# Designing an antibody Fv against a Crp/Fnr family regulator

The target is a Crp/Fnr family transcriptional regulator from Spirochaetaceae.

Target sequence: MSDLFTHLGEDFLERLGEGLPAREIPRGTILFVEGQEGDHFFCLLRGQVRLFRSTGDGREVTLHMVEAGDLFAEIVLFERDTYPASAVAVEDSLVRAIPRGRLLGLLAEAPLREEFIRNLVGKMRFLSQQLYVLATMDVRQRLARFLAVRFGQVPLITLDLNKQETAAAISVRPETLSRALASLKDQGLLRWSGKTITVDPRFWEDL

Starting Fv, numbered sequentially along the heavy (H:) and light (L:) chains, whose prefixes distinguish its residues from the target's: VH: DVQLQESGPGLVKPSQSLSLTCTVTGYSITSGHEWNWIRQFPGNELEWMGYISPSGSATYNPSLKSRISITRDTSKNQFFLQLNPVTTEDTATYYCARLDYATLALDYWGQGTLVTVSA VL: DIKMTQSPSLMSASPGEKVTMTCSASSSVGSSYWYQQKPRSSPKPWIYLTSKLASGVPARFSGSGSGTSYSLTISSMEAEDAATYYCQQSETNPMTFGAGTKLEIK

Predicted starting complex, target first:
Amino acid sequence: MSDLFTHLGEDFLERLGEGLPAREIPRGTILFVEGQEGDHFFCLLRGQVRLFRSTGDGREVTLHMVEAGDLFAEIVLFERDTYPASAVAVEDSLVRAIPRGRLLGLLAEAPLREEFIRNLVGKMRFLSQQLYVLATMDVRQRLARFLAVRFGQVPLITLDLNKQETAAAISVRPETLSRALASLKDQGLLRWSGKTITVDPRFWEDL
Amino acid sequence: DVQLQESGPGLVKPSQSLSLTCTVTGYSITSGHEWNWIRQFPGNELEWMGYISPSGSATYNPSLKSRISITRDTSKNQFFLQLNPVTTEDTATYYCARLDYATLALDYWGQGTLVTVSA
Amino acid sequence: DIKMTQSPSLMSASPGEKVTMTCSASSSVGSSYWYQQKPRSSPKPWIYLTSKLASGVPARFSGSGSGTSYSLTISSMEAEDAATYYCQQSETNPMTFGAGTKLEIK
């Protein structure tokens, strides 16, 4: 989540919040709704906040789980005065509402501006990673079933198929399988080298 | 539709307690926002007195800290003001109002109730 | 405490005149909030987030400002606009109001 990269420094957060009241947001409380007007963003001091949007049929899609020490809704800094998502406290939370002008003032200082940009880039990289994982999720289940049925749930598999033949066997395109294999390798779950697959026991857990 | 309505005695003697009720309809006081008491003196000056949060936690104007208590009854969807002791300087029209989390606006006000403090 | 100072305390305008009243904060606030009050009525939300009109507020009203300096403008005065207008800050506790600008029709 935010464990990917840098958090904003304590001095930055102290300067942002100076003189502003901490506000109690009990579990289940809606802080703002998608489309609502506002010109403040928020710092989460304690607890956890879920950012989500509703689909046209009323289902909720979670966009982000905000952790203590993070900012959220900072999009109001640079766009129209409406929130693009809804926010709900998933546990008893404490927040500060921060006017956008205060952050813009701090960003006039180059070290603080660079720190803020690094934080945003970190969030963007985290989202890219999550999108990549979602794109490969069904392929992992198909691959795990295929390997378990054909070879058993063993830590080392010697294949009699190449990657193209394996992709065909699990009904995916070869490029889709290649991306899934890269993701599984990055997660430490599975490594395909030549005709050998090395399997971490966690790879089988979702069967 | 959200509505707030103040109720309570219109006359209170000095050194006694002022007690007011705000009844809220159309929104649960435990579901969000901040629930405020504001008063307006005969010279039209407005003073924020304090609020109660959805969790039941109260925050007060420091000028009133030793005399004010804001509480609630969630089963009736009501919140209360107590001011004790009062003097003739506490004569005012008392309003309850909701502060919206997203805009920080006092977006709904009651009609107000006049409280006169007189011997 | 952040003191909100309104100017003028009293003003008059003829129908059709442009009206501007000001609100100065003793230290920076993020936004200003404005309320219209007529005799024997509660304050009504009028302008929020500095420049957004509350529901039912005529388009001839506008708000502007930043930091410590804010204003409410009526582009063309109408008789129904005669009222007292209060500015307010919600950024820090205690929330504070200006003393009001009473606007009268000539």

Every structure and binding outcome here is a computed prediction, with no experiment behind it.

## Candidate 1

The changes are H:P54M, H:A102N and L:S31R. H:Pro54 in CDR-H2 rests on Pro26, H:Ala102 in CDR-H3 lies against Gln36, and L:Ser31 in CDR-L1 hydrogen-bonds to Asp39.

Versus the starting design, this candidate is predicted to bind far worse. No reliable pose emerges. All three side chains grow, so crowding is plausible.

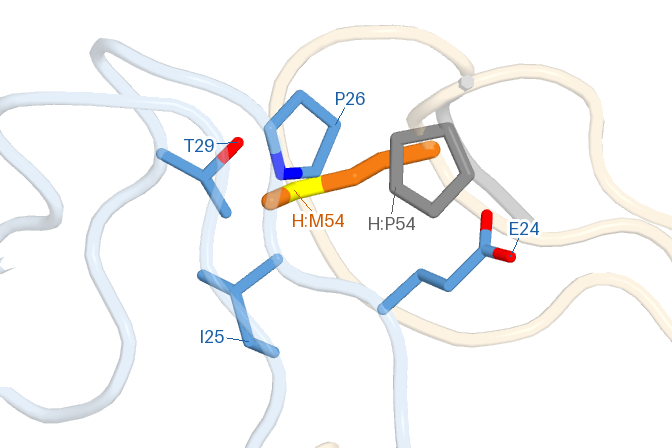
H:P54M laid onto the earlier pose near Glu24, Pro26 and Thr29, with the old side chain gray, the new one orange and the target blue. In every panel, a dashed line is a polar contact in that particular model; the text follows the consensus of the predictions, so the two can differ.

## Candidate 2

H:P54F replaces the proline on Pro26. L:E91H replaces a CDR-L3 glutamate that hydrogen-bonds to His40 and leans on Pro99.

When these are applied, contact with the target should weaken greatly. The complex cannot be placed with confidence. Losing either the compact proline or the carboxylate facing His40 could be responsible.

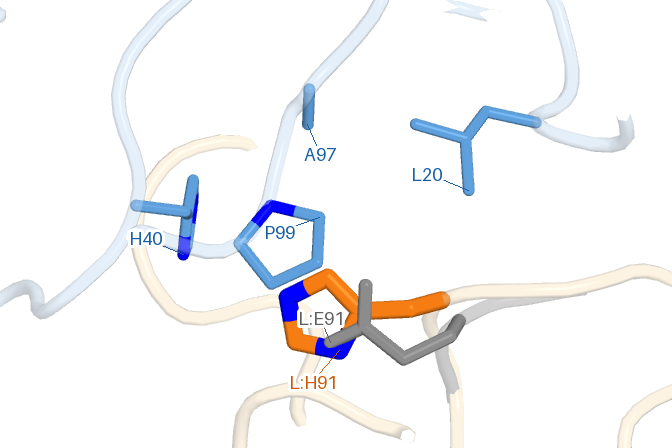
L:E91H with Leu20, His40, Ala97 and Pro99.

## Candidate 3

L:E91D shortens the acid facing His40 and Pro99. It comes with H:T103S, where the threonine grazes Glu37, and L:A54E, where the alanine has no lasting contact.

With these introduced, predicted affinity holds about steady, and the starting design is kept. L:Asp91 only brushes His40, Pro99 and Gly19 through Pro21, and the other new residues make no stable contact. Keeping the charge may compensate for a looser fit.

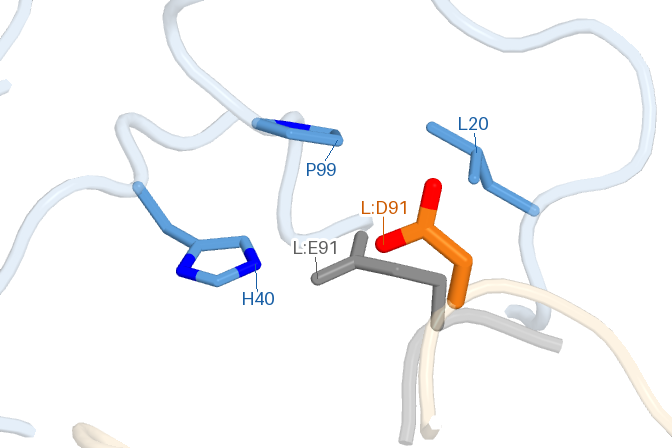
L:E91D with Leu20, His40 and Pro99.

## Candidate 4

The changes are H:G32A, H:E34V and L:Y48D. In CDR-H1, H:Gly32 skims Thr29 and H:Glu34 forms a salt bridge with Arg23. The framework residue L:Tyr48 packs against Glu37 and hydrogen-bonds to it.

In their presence, modelled binding appears greatly diminished, with no dependable pose. Valine cannot pair with arginine, and aspartate may repel Glu37.

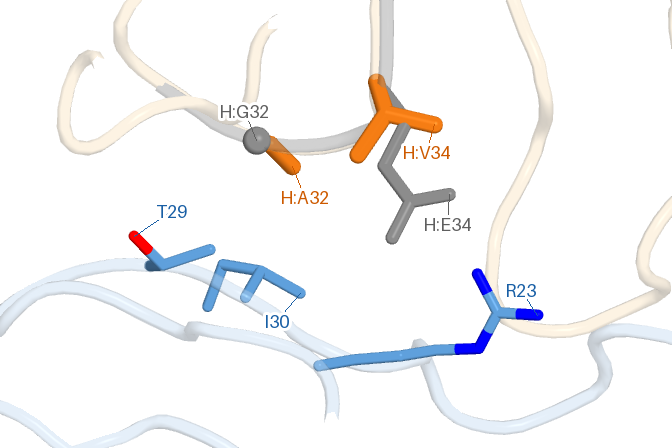
H:G32A and H:E34V laid onto the earlier pose near Arg23, Thr29 and Ile30.

## Candidate 5

H:S31P alters a serine lightly touching Thr29 and Ile30. H:L104F alters a CDR-H3 leucine seated on the strand residues His40 and Ala97.

Versus the best design so far, the pair is predicted to bind far worse. The pose is uncertain. The phenyl ring may be too bulky, or proline may distort CDR-H1.

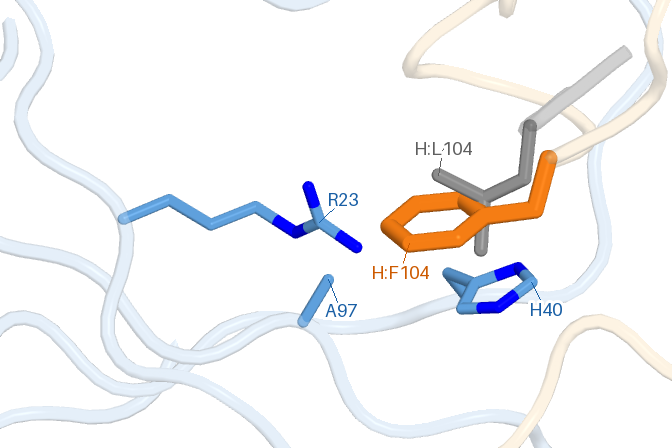
H:L104F with Arg23, His40 and Ala97.

## Candidate 6

This candidate carries H:S55G, L:G30L and L:Y33G. H:Ser55 hydrogen-bonds to Glu24 and touches Pro26. L:Gly30 grazes Asp39 and Pro99, and L:Tyr33 grazes His40.

When these are applied, contact should weaken sharply. No convincing complex forms. Glycine removes the hydroxyl facing Glu24, and the light-chain changes may reshape CDR-L1.

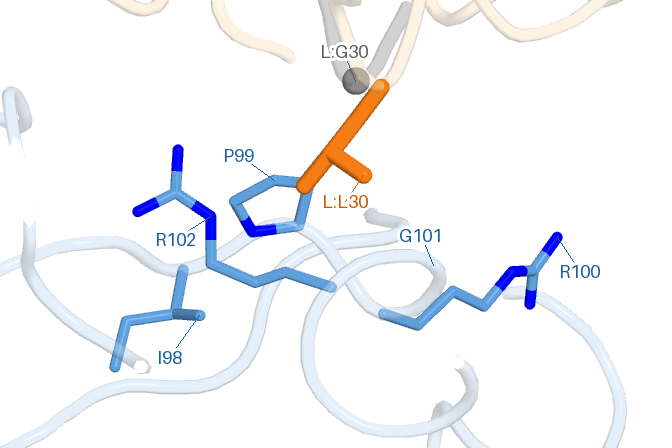
L:G30L laid onto the earlier pose near Pro99, Arg100 and Arg102.

## Candidate 7

H:Y101F and H:L104Q both lie in CDR-H3. H:Tyr101 hydrogen-bonds to the Glu24 backbone and nestles against Ile25, Thr29 and Leu31, while H:Leu104 covers His40 and Ala97.

With both introduced, predicted affinity falls steeply, and the pose is unreliable. Phenylalanine lacks tyrosine's hydroxyl, and glutamine brings a polar amide to a packing site. Either could matter.

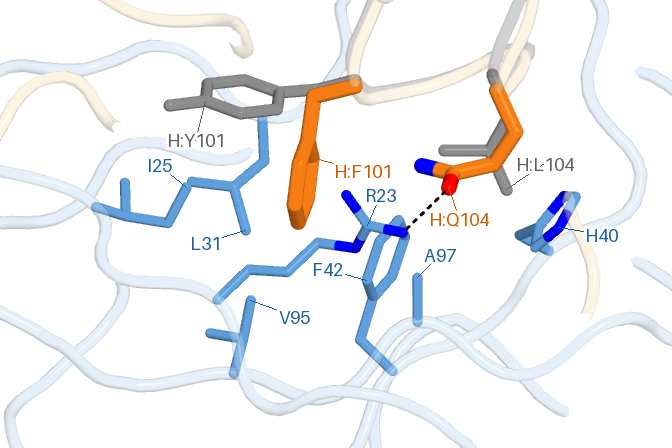
H:Y101F and H:L104Q with Arg23, Ile25, Leu31, His40 and Ala97.

## Candidate 8

H:S31T modifies the serine near Thr29 and Ile30, and L:S90Y modifies one that just reaches Arg23.

In their presence, computed binding appears much diminished, without a trustworthy pose. Such faint contacts explain little, though tyrosine may not fit at the base of CDR-L3.

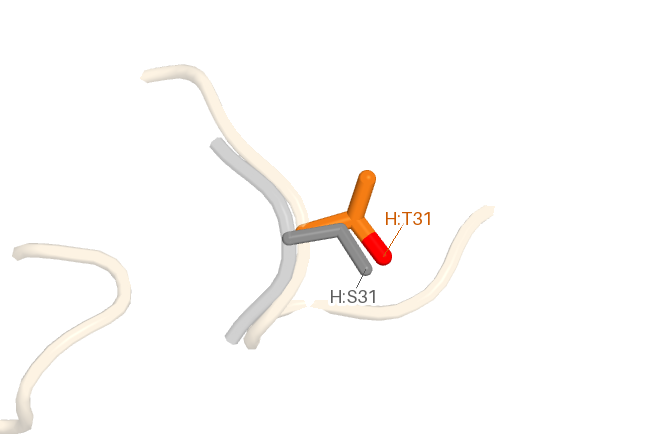
H:S31T, with no target residue close enough to be drawn.

## Candidate 9

H:D100Y replaces an aspartate hydrogen-bonded to Gln36. L:L49M replaces a CDR-L2 leucine lying along the Glu37, Gly38 and Asp39 loop.

Versus the best design so far, this candidate is predicted to bind worse. H:Tyr100 keeps the hydrogen bond, but L:Met49 packs only on Gly38 and Asp39, and H:Ala102 loses its packing on Gln36. Thinner coverage of this loop may be the cost.

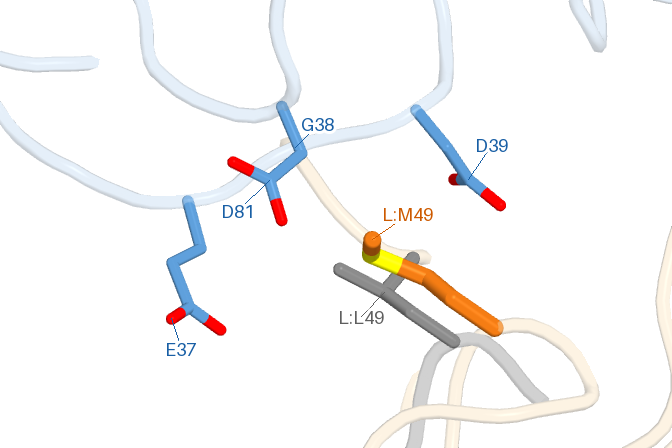
L:L49M with Glu37, Gly38, Asp39 and Asp81.

## Candidate 10

H:P54Q and H:S55K change neighbors that both touch Pro26, with the serine also bonding to Glu24.

When they are applied, contact should weaken drastically. No credible pose is found, although lysine could in principle pair with Glu24. This turn may need compact residues, but neither position has been changed alone.

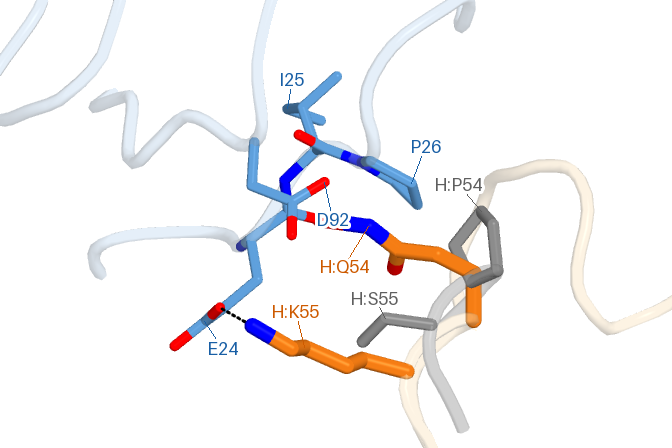
H:P54Q and H:S55K with Glu24, Ile25 and Pro26.

## Candidate 11

H:S31A and H:S53G each remove a hydroxyl. H:Ser31 brushes Thr29 and Ile30, and H:Ser53 brushes Glu24.

With these introduced, predicted affinity falls. H:Ala31 keeps its faint contacts, while H:Gly53 has no persistent one. The serines may offer useful polar interactions, or glycine may loosen CDR-H2.

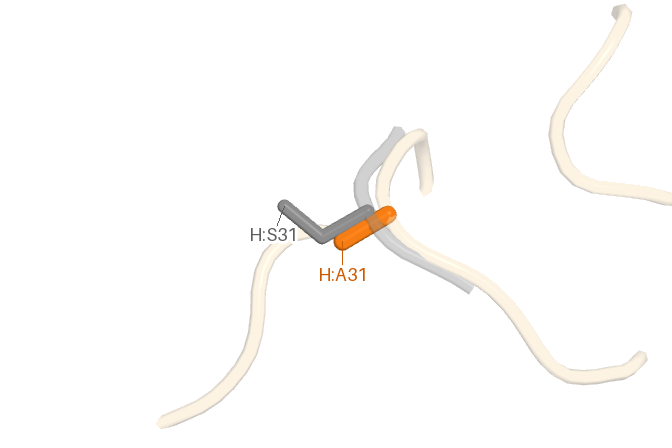
H:S31A, with no target residue near enough to show.

## Candidate 12

The changes are H:S57T, L:E91D and L:T92F. H:Ser57 hydrogen-bonds to Glu24, L:Glu91 engages His40 and Pro99, and L:Thr92 skims the Gly19, Leu20 and Pro21 loop.

In their presence, modelled binding appears enhanced, and this becomes the best design so far. H:Thr57 keeps its bond and adds packing on Glu24. L:Asp91 bonds to His40 without packing on Pro99, and L:Phe92 settles on Gly19 and Leu20. H:Asp100 loses its bond to Gln36.

A flat ring suits the exposed backbone at a glycine. Since L:E91D also appeared in the neutral candidate 3, the added packing is the likelier source of the gain.

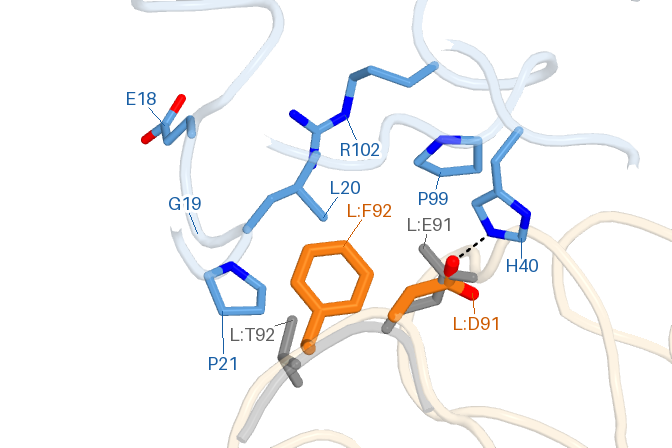
L:E91D and L:T92F with Gly19, Leu20, Pro21, His40 and Pro99.

## Candidate 13

This candidate adds H:G32P, L:L49G and L:N93S. H:Gly32 grazes Thr29, L:Leu49 covers Glu37 through Asp39, and L:Asn93 rests on Pro21.

Versus the best design so far, it is predicted to bind far worse. The pose is unresolved. Both light-chain changes remove packing surface, and proline may strain CDR-H1.

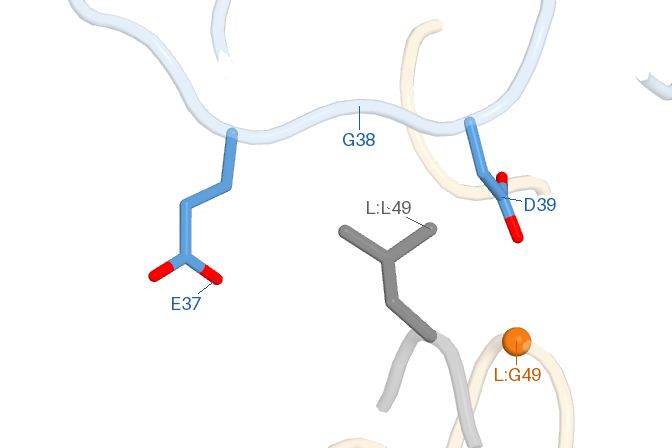
L:L49G with Glu37, Gly38 and Asp39.

## Candidate 14

H:D100E lengthens an aspartate that now only grazes Gln36. H:L104I moves the branch point of the side chain on His40 and Ala97.

When these are applied, contact should strengthen, and both are carried forward. H:Glu100 hydrogen-bonds to Gln36, plausibly through its longer reach. H:Ile104 packs on His40 but no longer Ala97, and H:Ala102 loses its packing on Gln36. Unlike phenylalanine or glutamine, isoleucine preserves leucine's size and aliphatic character.

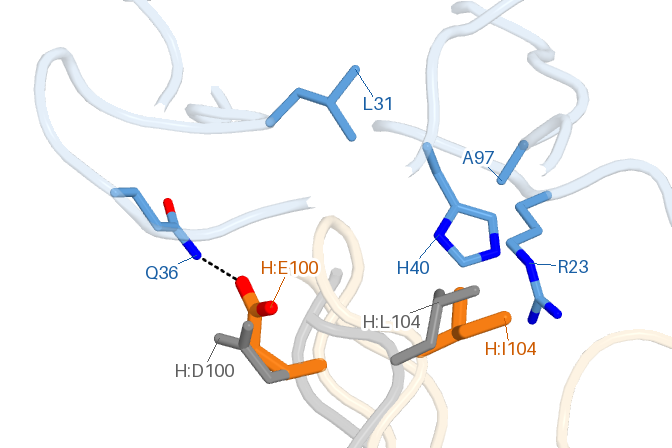
H:L104I and H:D100E with Arg23, Gln36, His40 and Ala97.

## Candidate 15

H:Y51W enlarges a CDR-H2 tyrosine that just touches Ala22. L:G30T adds a side chain where glycine skims Asp39 and Pro99.

With these introduced, predicted affinity falls sharply. Yet H:Trp51 packs on Pro21 and L:Thr30 on Pro99, so the contacts do not explain the loss.

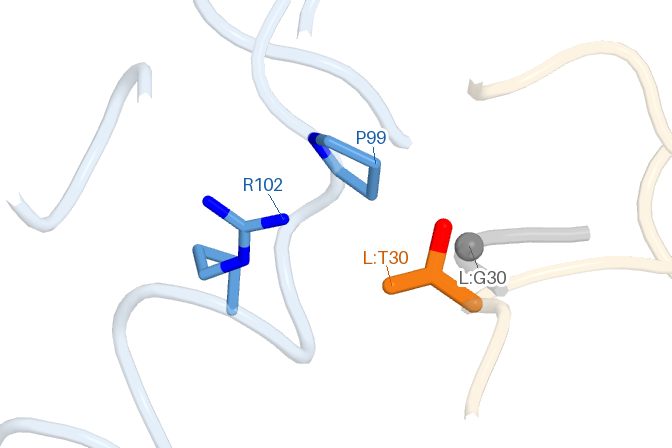
L:G30T with Pro99 and Arg102.

## Candidate 16

The changes are H:E100D, H:T103K and L:L49H. H:Glu100 bonds to Gln36, H:Thr103 brushes Gln36 and Glu37, and L:Leu49 spans Glu37 through Asp39.

In their presence, computed binding appears diminished. H:Asp100 has no stable contact, H:Lys103 merely grazes His40, and L:His49 loses packing on Glu37, as methionine did. These losses apparently outweigh new packing by H:Ile104 on Arg23 and Ala97 and by L:Asp91 on Pro99.

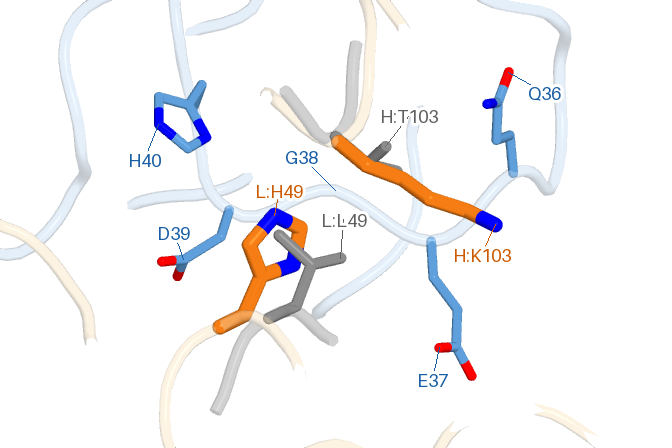
L:L49H and H:T103K with Gln36, Glu37, Gly38, Asp39 and His40.

## Candidate 17

H:H33Y replaces a histidine with no lasting target contact. H:E34D shortens the glutamate that packs against Arg23 and forms a salt bridge with it.

Versus the best design so far, the pair is predicted to bind better, and both changes are kept. H:Asp34 retains the salt bridge, and H:Tyr33 brushes Arg23. H:Leu99 now packs on Arg23 and bonds to it through its own backbone. Glu24 gains a backbone bond from H:Ser55 but loses its bond to H:Thr57. The shorter acid may let Arg23 settle closer to CDR-H3, though the two changes cannot be separated.

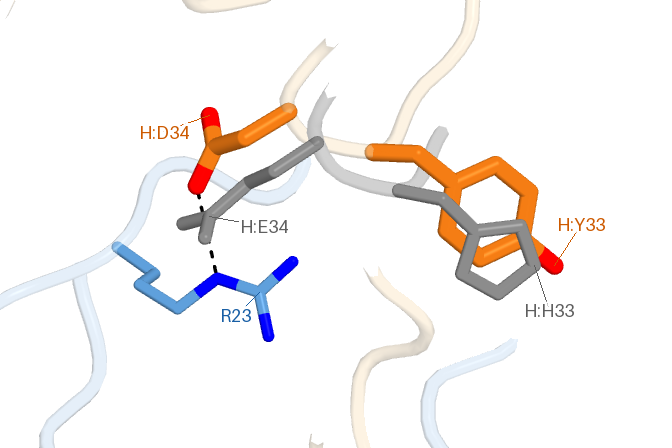
H:E34D and H:H33Y with Arg23.

## What the target wants

Candidate 17 is the best overall, with a confidently modelled interface and far better predicted binding than the start. It carries H:H33Y, H:E34D, H:S57T, H:D100E, H:L104I, L:E91D and L:T92F.

Final sequence: VH: DVQLQESGPGLVKPSQSLSLTCTVTGYSITSGYDWNWIRQFPGNELEWMGYISPSGTATYNPSLKSRISITRDTSKNQFFLQLNPVTTEDTATYYCARLEYATIALDYWGQGTLVTVSA VL: DIKMTQSPSLMSASPGEKVTMTCSASSSVGSSYWYQQKPRSSPKPWIYLTSKLASGVPARFSGSGSGTSYSLTISSMEAEDAATYYCQQSDFNPMTFGAGTKLEIK

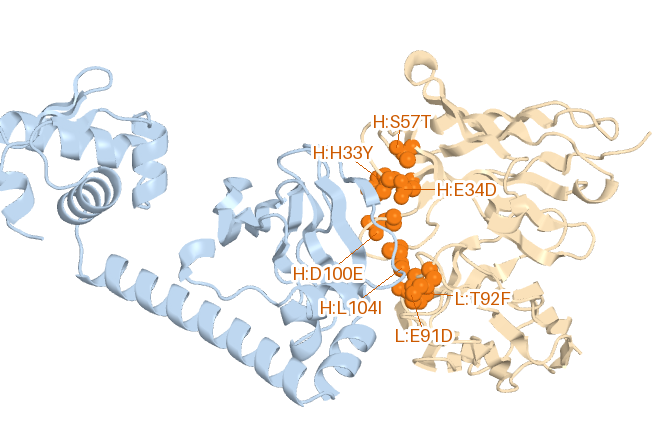
The final complex, with the target pale blue, the binder pale orange and side chains that differ from the start as orange spheres.

The predictions favor a polar grip on the strand bearing Arg23 and Glu24. Arg23 takes an acid at H:34 and hydrogen bonds from the backbones of H:Leu99 and H:Glu100, the latter no longer bonding to Gln36 in this model. Glu24 takes small hydroxyl side chains at H:53 and H:55. H:Tyr101 bonds to its backbone while covering Arg23, Ile25 and Leu31. Nearby, H:Pro54 rests on Pro26 and the H:Ser31 backbone bonds to Thr29.

At His40, they favor an acid at L:91 and a branched aliphatic residue at H:104. The Gly19 to Pro21 loop suits an aromatic ring at L:92 beside L:Asn93. The acidic Glu37 to Asp39 loop suits hydrogen bonds from L:Tyr48 and L:Ser31, with packing from L:Leu49 and L:Lys52.

They disfavor long or bulky residues at H:54 and H:55, proline at H:31 or H:32, side chains at L:30, removal of the acids facing Arg23 and His40, and replacement of L:Leu49. Because changes always come in groups, these preferences remain inferences.